The target is putative lipoate-protein ligase A from Cantharellales, possibly a single domain of it.

Target sequence: MIFPRLFARTIRARTFTTASSQPKIYVSLSNDPYFNLSYEEWLFRHTDPMLPILFMYRNKESVIIGRNQNPWKEINQTSLRESGIEFVRRRSGGGTVYHDLGNTNYSIMIPRETFTRDANAMLVASALNSADISIPAYVNERHDIVVHGKKMSSAYKIINKRAYHHGTMLINAQLDRLGDLLRNTKTSLHTKGVESVRSPVANLASFSPSITHDLFVESVTQAFREQYYPYDYWDDEVVQVESGNELVDKGAEELRSWEWRFGQTPEFTHDMQKSFPWGDVNVNITSKRGIITHCQITGLDVQNTALVGLRYGTLETAEEVLLKPYTGPPDHLQQFLTWLRHDM

Starting minibinder: ENFFDRLTKQQQQQLLAYFAAQNGNADQMEYYIDRFPDADSNEDREELVFEAALDSGNDENLAALIAFADGDDDDDFSFLSLEDLEDFLDFLFR

Co-folded model of the target and the binder:
């Protein structure tokens, strides 16, 4: 499965200075998913890559989609808008997850040369098995952390010198909200991107009612120290993350942008149909990077190419570009655009 | 210095295609390959290859890629041709 010699040889070998010879532990006091994901990226890319890092956080209610996913396919956009919940595209691959204050996120960063899928999954599983938590967890042959037959969501990222394993632990999350927000109703949207495969989930509190965010954080922190700190343990303070820096702020701004959240969307097609009192309308759209690249409209006297170049979903100037060439009843055009924006 | 600095852009693209093909999803493979021209640096292309390798589900091939990327990069293991890279990967991973 792995190269045990490489794994065993490199866990501690690369750190040579007293100031940077010890791993670091960060616990975020922020619940802002844009801040926390930007801070994670900053730690990952802009700190010493030879030091193991633990970053623990939780987010206010949000939907987190994977790097290569389609937000219009993965998220019930109507439910999202009605709930006032934001979504964030994360920088790692994989599927869509739900976050709220009832789930705790972990990120364990290590030198790339020491990376295996199992090592840090086993670290987290050992924290769950600890005497203070006593939840039987194991790592299966697919490298998932499994508790009572349910796997926990995690993903990996590897760059030049570093890898991370990050995941989410459902402690006492609002699982009913999860189902409503992630119900896929767009069967005619076909993406080249990653689609989530839903699996049963359960809160850890259903197995151990005493588990809390704080207890999980303490236990993962202890397991991280046991794995990565030297035998002659130095006093090490957990860094309480309260604020970022210029790079973190810039990264959070990028994560909030349309260009990231929607503009990173893989190519997709979407076929839509509506029967109005005045006629049947069909729309076929192809989109790349969230921009309409091909459009065919039947049932309304408009130019097919008029929507090309507009943002899928928003259709920001559609009234203006369609109205100039359009000679039919203006209320038919308004009904069409109202429906089209709703169904996107 | 990273591993991709020793590879030609063509070798980097072939490495991406090799791993992207292993997930068994032709649409996702095409998506990864279409992203390659948009990666602006050797570091960005390396990141893309590791993303595809992680998605491949082939942990032995991923571990071997890491071992070659992070093994003694002072050793000269630059590939002379596309065929050499493919033969090398086939030897290691099949």

All structures here are computed, and each effect comes from comparing predicted interfaces rather than from measurement.

## Step 1: Tyr32Ser

Tyr32, on the binder's second helix, only grazes the target's Asn68. Relative to the starting design, modelled binding after Tyr32Ser moves sharply downward.

The variant cannot be placed reliably on the target. So light a contact does not explain the loss, though the ring may help hold the binder in shape. Tyr32 stays.

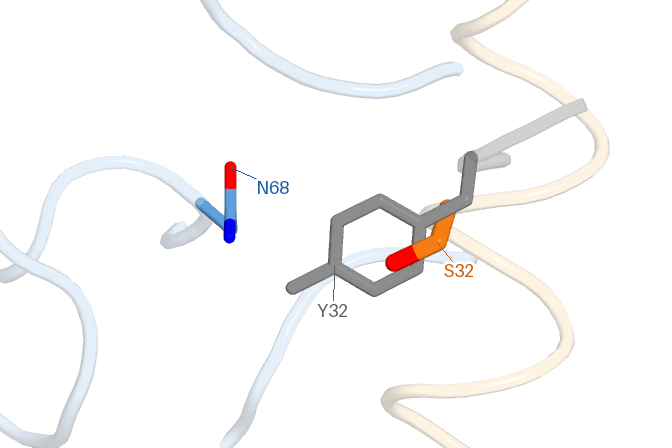
Tyr32Ser beside the target's Asn68, with the old side chain gray, the new one orange and target residues blue. Only one of the repeated predictions is pictured each time, with dashes for its possible hydrogen bonds; the description keeps to bonds found in a majority of the models.

## Step 2: Asn2His/Asp27Glu/Glu30Gln/Glu46Ser

The binder's Asn2, in a loop, brushes the target's Asn160. On helix 2, Asp27 rests against the target's Lys192 and Glu30 forms a salt bridge with it, while Glu46 on helix 3 pairs with the target's Arg112. The predicted effect of these mutations on binding is negative.

His2 settles against Asn160, but the other new residues make no lasting contact, and the binder's Glu47 loses its salt bridge to the target's Lys157. The lost charge pairs are a likely cause, though no mutation is isolated. The set is dropped.

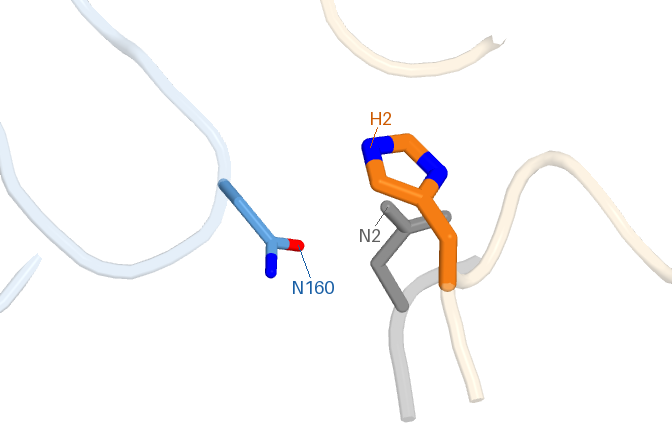
Asn2His beside the target's Asn160.

## Step 3: Arg35Trp/Glu47Asp/Glu60Ala/Ala67Lys

The binder's Arg35 hydrogen-bonds to the target's Asn68 and lies near the like-charged Arg67. Glu47, on helix 3, pairs with the target's Arg45 and Lys157 and touches Ile159. On helix 4, Glu60 meets the target's Met1, and Ala67 has no stable partner. With these mutations in place, the binder is predicted to bind much worse.

No dependable complex emerges. The shorter Asp47 may fall short of its basic partners, but the other changes could equally be responsible. None is kept.

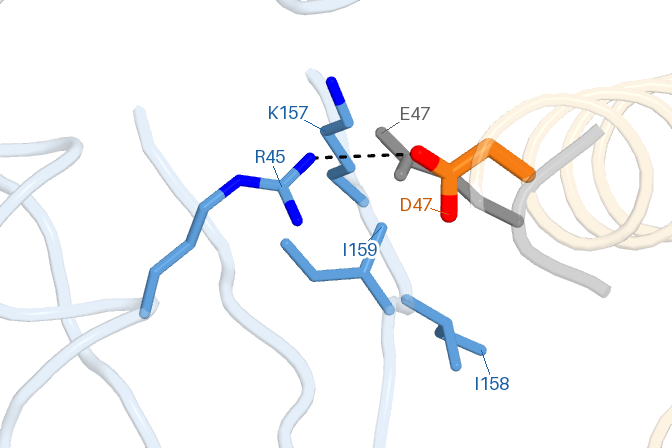
Glu47Asp with the target's Arg45, Lys157, Ile158 and Ile159.

## Step 4: Gln28Ile/Glu30Ser/Phe50Tyr/Glu51Asp

The binder's Gln28 skims the target's loop from Lys192 to Val194, and Glu30 pairs with Lys192. On helix 3, Phe50 lies against the target's Arg112 and Ile158, and Glu51 hydrogen-bonds to its Asn68. The variant's predicted affinity for the target increases.

Tyr50 keeps the ring's contacts and adds a hydrogen bond to Arg112, while Asp51 forms a salt bridge with the target's Lys157. Ser30 hydrogen-bonds to Lys192, which Ile28 just grazes. The binder's Arg35 switches from Asn68 to the target's Gln264. The new polar links on helix 3 plausibly help, but the credit belongs to the group, which is carried forward as the best design so far.

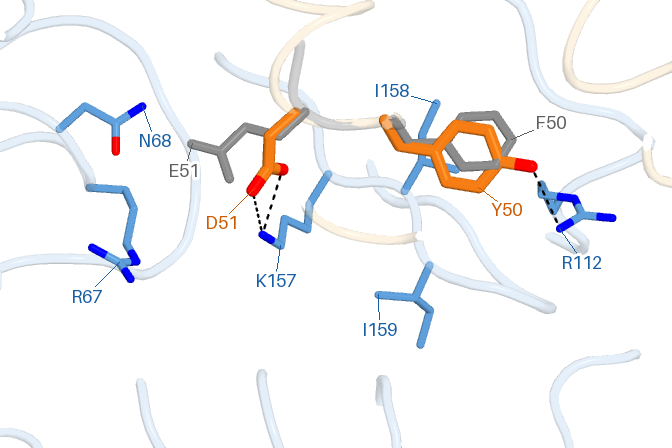
Phe50Tyr/Glu51Asp with nearby target residues, including Asn68, Arg112, Lys157 and Ile158.

## Step 5: Tyr31His

The binder's Tyr31, on helix 2, hydrogen-bonds to the target's Asn68 and sits against both it and Pro266. Compared with the best design so far, modelled binding after Tyr31His moves upward.

His31 makes the same contacts, and the binder's Arg35 loses its hydrogen bond to the side chain of the target's Gln264, so the contacts do not explain the gain. A smaller polar ring may simply fit between these loops more comfortably. His31 joins the best design so far.

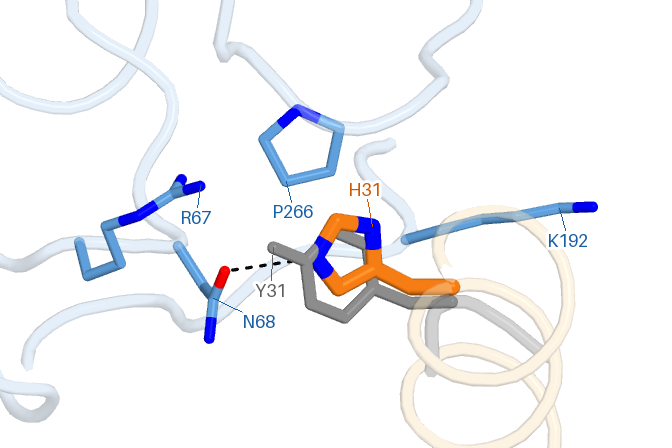
Tyr31His among the target's Arg67, Asn68, Lys192 and Pro266.

## Step 6: Glu47Tyr

The binder's Glu47 forms salt bridges with the target's Arg45 and Lys157 and touches Ile159. The computed effect of Glu47Tyr on binding is strongly negative.

The binder no longer finds a convincing position. A bulky neutral ring cannot replace a carboxylate between positive side chains, so lost charge pairing, crowding or both are probably at fault. Glu47 stays.

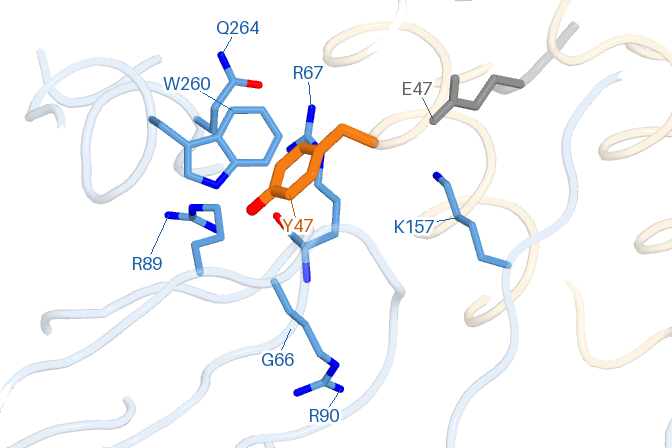
Glu47Tyr overlaid on the earlier design's pose, near target residues including Arg67, Arg89, Arg90 and Lys157.

## Step 7: His31Phe/Glu46Gln/Ile66Glu/Asp70Asn

The binder's His31 hydrogen-bonds to the target's Asn68. Glu46 and, on helix 4, Asp70 both pair with the target's Arg112, while Ile66 lies against Arg112 and Phe115. With these mutations, the binder is expected to bind far worse.

The binder shifts on the target. Phe31 still touches Asn68 and Pro266 but cannot hydrogen-bond, and neither new amide pairs with Arg112. Asn70 bonds to the backbone of Phe115 instead. Glu66 gains a salt bridge to the target's Arg117, which loses its bonds to the binder's Leu54 and Asp59. The new links apparently do not repay those lost, and the set is dropped.

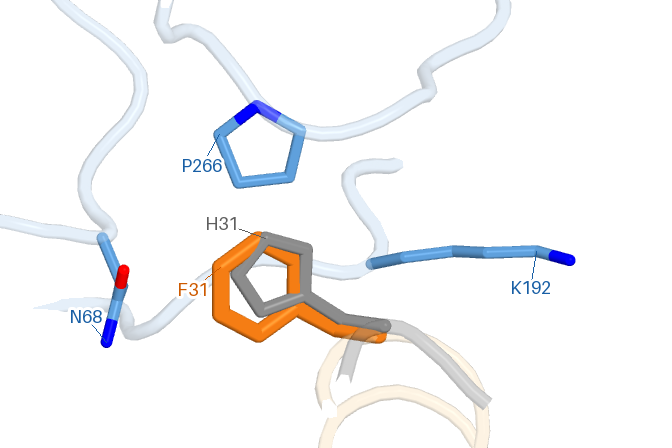
His31Phe with the target's Asn68, Lys192 and Pro266.

## Step 8: Tyr32Asn/Glu46Ser/Leu54Ile/Asp59Asn

In the best design so far, Tyr32 hydrogen-bonds to the target's Asn68 and Glu46 pairs with its Arg112. Leu54, on helix 3, nestles against the target's Tyr156, Lys157 and Ile158, with a backbone hydrogen bond to Arg117. Asp59, on helix 4, pairs with Arg117 and hydrogen-bonds to the target's His143. The variant's predicted affinity decreases steeply.

Its placement is too uncertain to read contacts from. Removing the acids and reshaping the leucine could each hurt, and replacing Tyr32 was already costly alone. Nothing is carried forward.

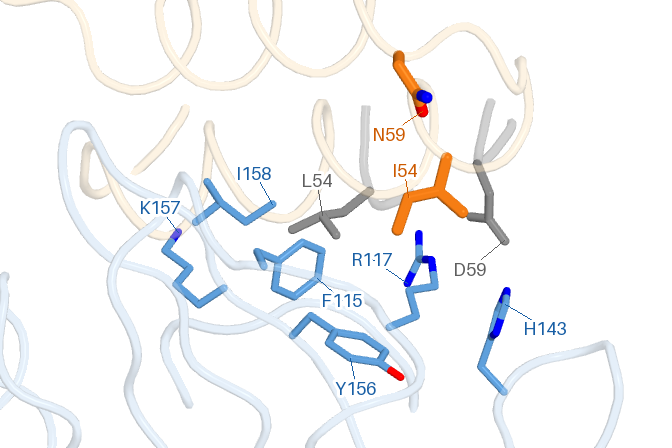
Leu54Ile/Asp59Asn overlaid on the earlier design's pose, near the target's Phe115, Arg117, His143 and Tyr156 to Ile158.

## Step 9: Asp27Ile/Tyr32Lys/Arg35Asp/Glu46Asp

The binder's Asp27 touches the target's Lys192, Tyr32 bonds to its Asn68, and Glu46 pairs with its Arg112. Arg35 hydrogen-bonds to the backbone of the target's Gln264, close to Arg67 and Arg289. Modelled binding after these mutations moves far downward.

No trustworthy pose results. An acid at position 35 might seem suited to the nearby arginines, but any benefit is hidden in a group that again removes Tyr32. The set is dropped.

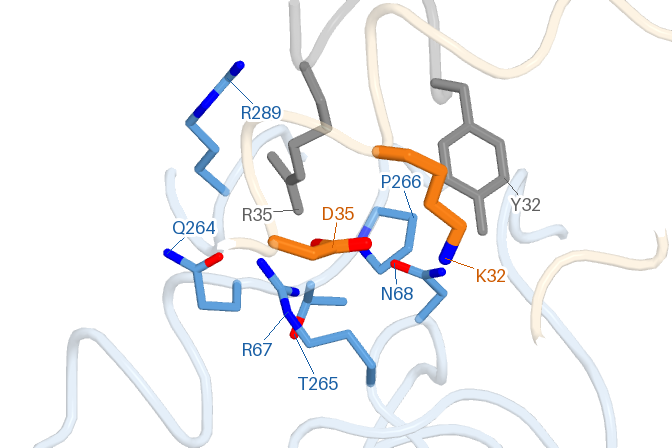
Arg35Asp/Tyr32Lys overlaid on the earlier design's pose, near the target's Arg67, Asn68, Gln264 to Pro266 and Arg289.

## Step 10: Asp38Lys

The binder's Asp38, on helix 2, forms a salt bridge with the target's Arg289. The predicted effect of Asp38Lys on binding is heavily negative.

Lys38 puts a positive charge beside Arg289, and turning attraction into repulsion is the likely cause. The binder's Ile28 gains a backbone hydrogen bond with the target's Lys192, but Ser30 loses its bond to that lysine and Ile66 leaves the target's Phe115. Asp38 stays.

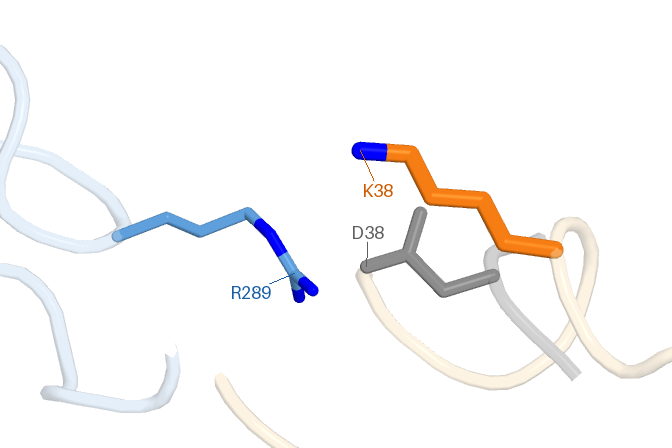
Asp38Lys beside the target's Arg289.

## Step 11: Asn2Asp/Asp51Glu/Asp59Ser/Leu62Tyr

The binder's Asn2 hydrogen-bonds to the target's Asn160, Asp51 pairs with its Lys157, and Asp59 engages its Arg117 and His143. Leu62, on helix 4, rests on the target's Ile158. With these mutations in place, the binder is predicted to bind much worse.

The model cannot settle on a complex. Ser59 lacks the charge to pair with Arg117, and Tyr62 may crowd Ile158, but neither idea is tested separately. None is kept.

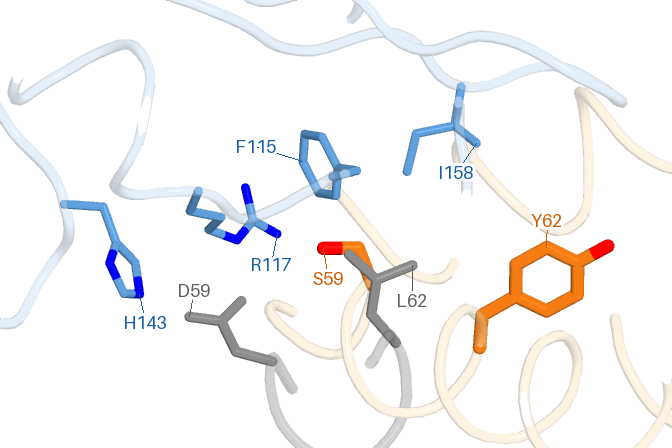
Asp59Ser/Leu62Tyr overlaid on the earlier design's pose, near the target's Phe115, Arg117, His143 and Ile158.

## Step 12: Glu46Asp/Asp51Leu/Leu54Lys/Asp70Asn

The binder's Glu46 and Asp70 pair with the target's Arg112, Asp51 pairs with its Lys157, and Leu54 lies along its strand from Tyr156 to Ile158. The variant's computed affinity decreases greatly.

Again there is no reliable pose. The set removes negative charge and puts a lysine on a partly hydrophobic patch bordered by basic residues, which together probably suit this surface poorly. It is dropped.

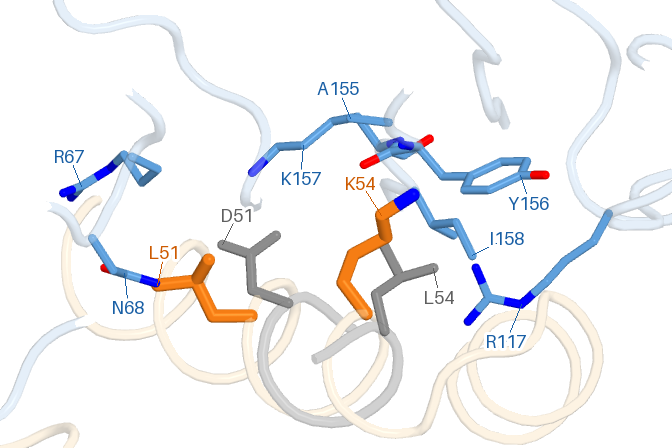
Leu54Lys/Asp51Leu overlaid on the earlier design's pose, near target residues including Arg117, Tyr156, Lys157 and Ile158.

## Step 13: Asp70Gln

The binder's Asp70 forms a salt bridge with the target's Arg112 and touches Glu113. Modelled binding after Asp70Gln moves neither clearly up nor down.

Gln70 trades the salt bridge for a hydrogen bond to the backbone of Glu113, and the binder's Asp34 gains a salt bridge with the target's Lys192. These exchanges may balance, suggesting that charge is dispensable at position 70. Asp70 is retained.

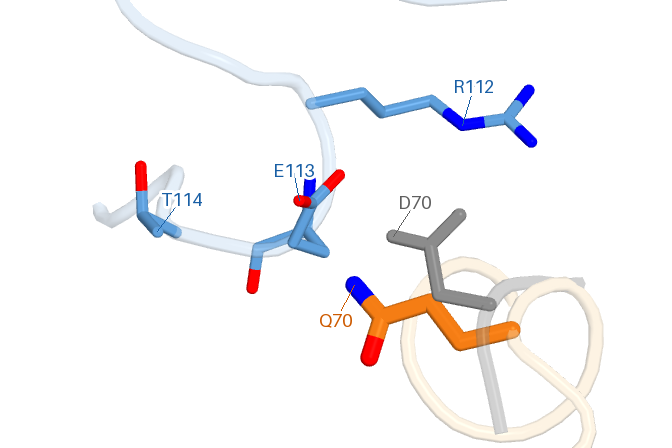
Asp70Gln with the target's Arg112, Glu113 and Thr114.

## Step 14: Asp27Tyr

The binder's Asp27 lies against the target's Lys192. The predicted effect of Asp27Tyr on binding is strongly negative.

Tyr27 touches the same lysine, so the contacts leave the loss unexplained. A short acid may suit this spot, which would also fit the longer Glu27 losing contact in step 2. Asp27 stays.

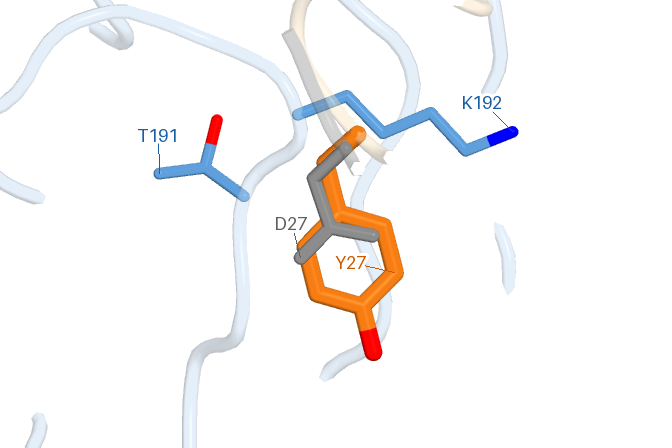
Asp27Tyr beside the target's Thr191 and Lys192.

## The best design

The best design comes from step 5 and carries Gln28Ile/Glu30Ser/Tyr31His/Phe50Tyr/Glu51Asp. It is predicted to bind far better than the starting design, with a confidently modelled interface.

Final sequence: ENFFDRLTKQQQQQLLAYFAAQNGNADIMSHYIDRFPDADSNEDREELVYDAALDSGNDENLAALIAFADGDDDDDFSFLSLEDLEDFLDFLFR

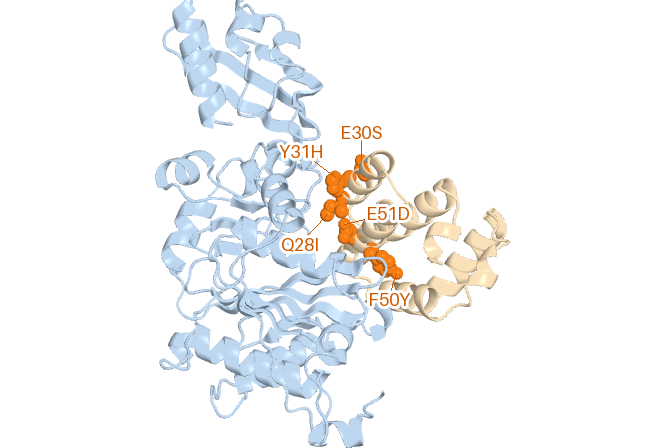
The whole final complex, with the target pale blue, the binder pale orange and side chains that differ from the start as orange spheres.

## What the target wants

The predictions favor a binder that meets this basic surface with well-placed acids. Single mutations support the binder's Glu47 at the target's Arg45 and Lys157, Asp38 at Arg289, and Asp27 beside Lys192. Glu46 at Arg112, Asp51 at Lys157 and Asp59 at Arg117 also form salt bridges, though they were changed only in groups. Position 70 tolerates glutamine.

Near the target's Asn68, the predictions favor histidine at binder position 31 and tyrosine at 32. With less direct evidence, they favor Ser30 bonding to Lys192, Tyr50 bonding to Arg112, and the aliphatic Leu54, Leu62 and Ile66 covering the target's patch around Ile158 and Phe115.

They argue against a positive charge at binder position 38, a bulky ring at 27 or 47, shrinking Tyr32, and stripping several acids at once.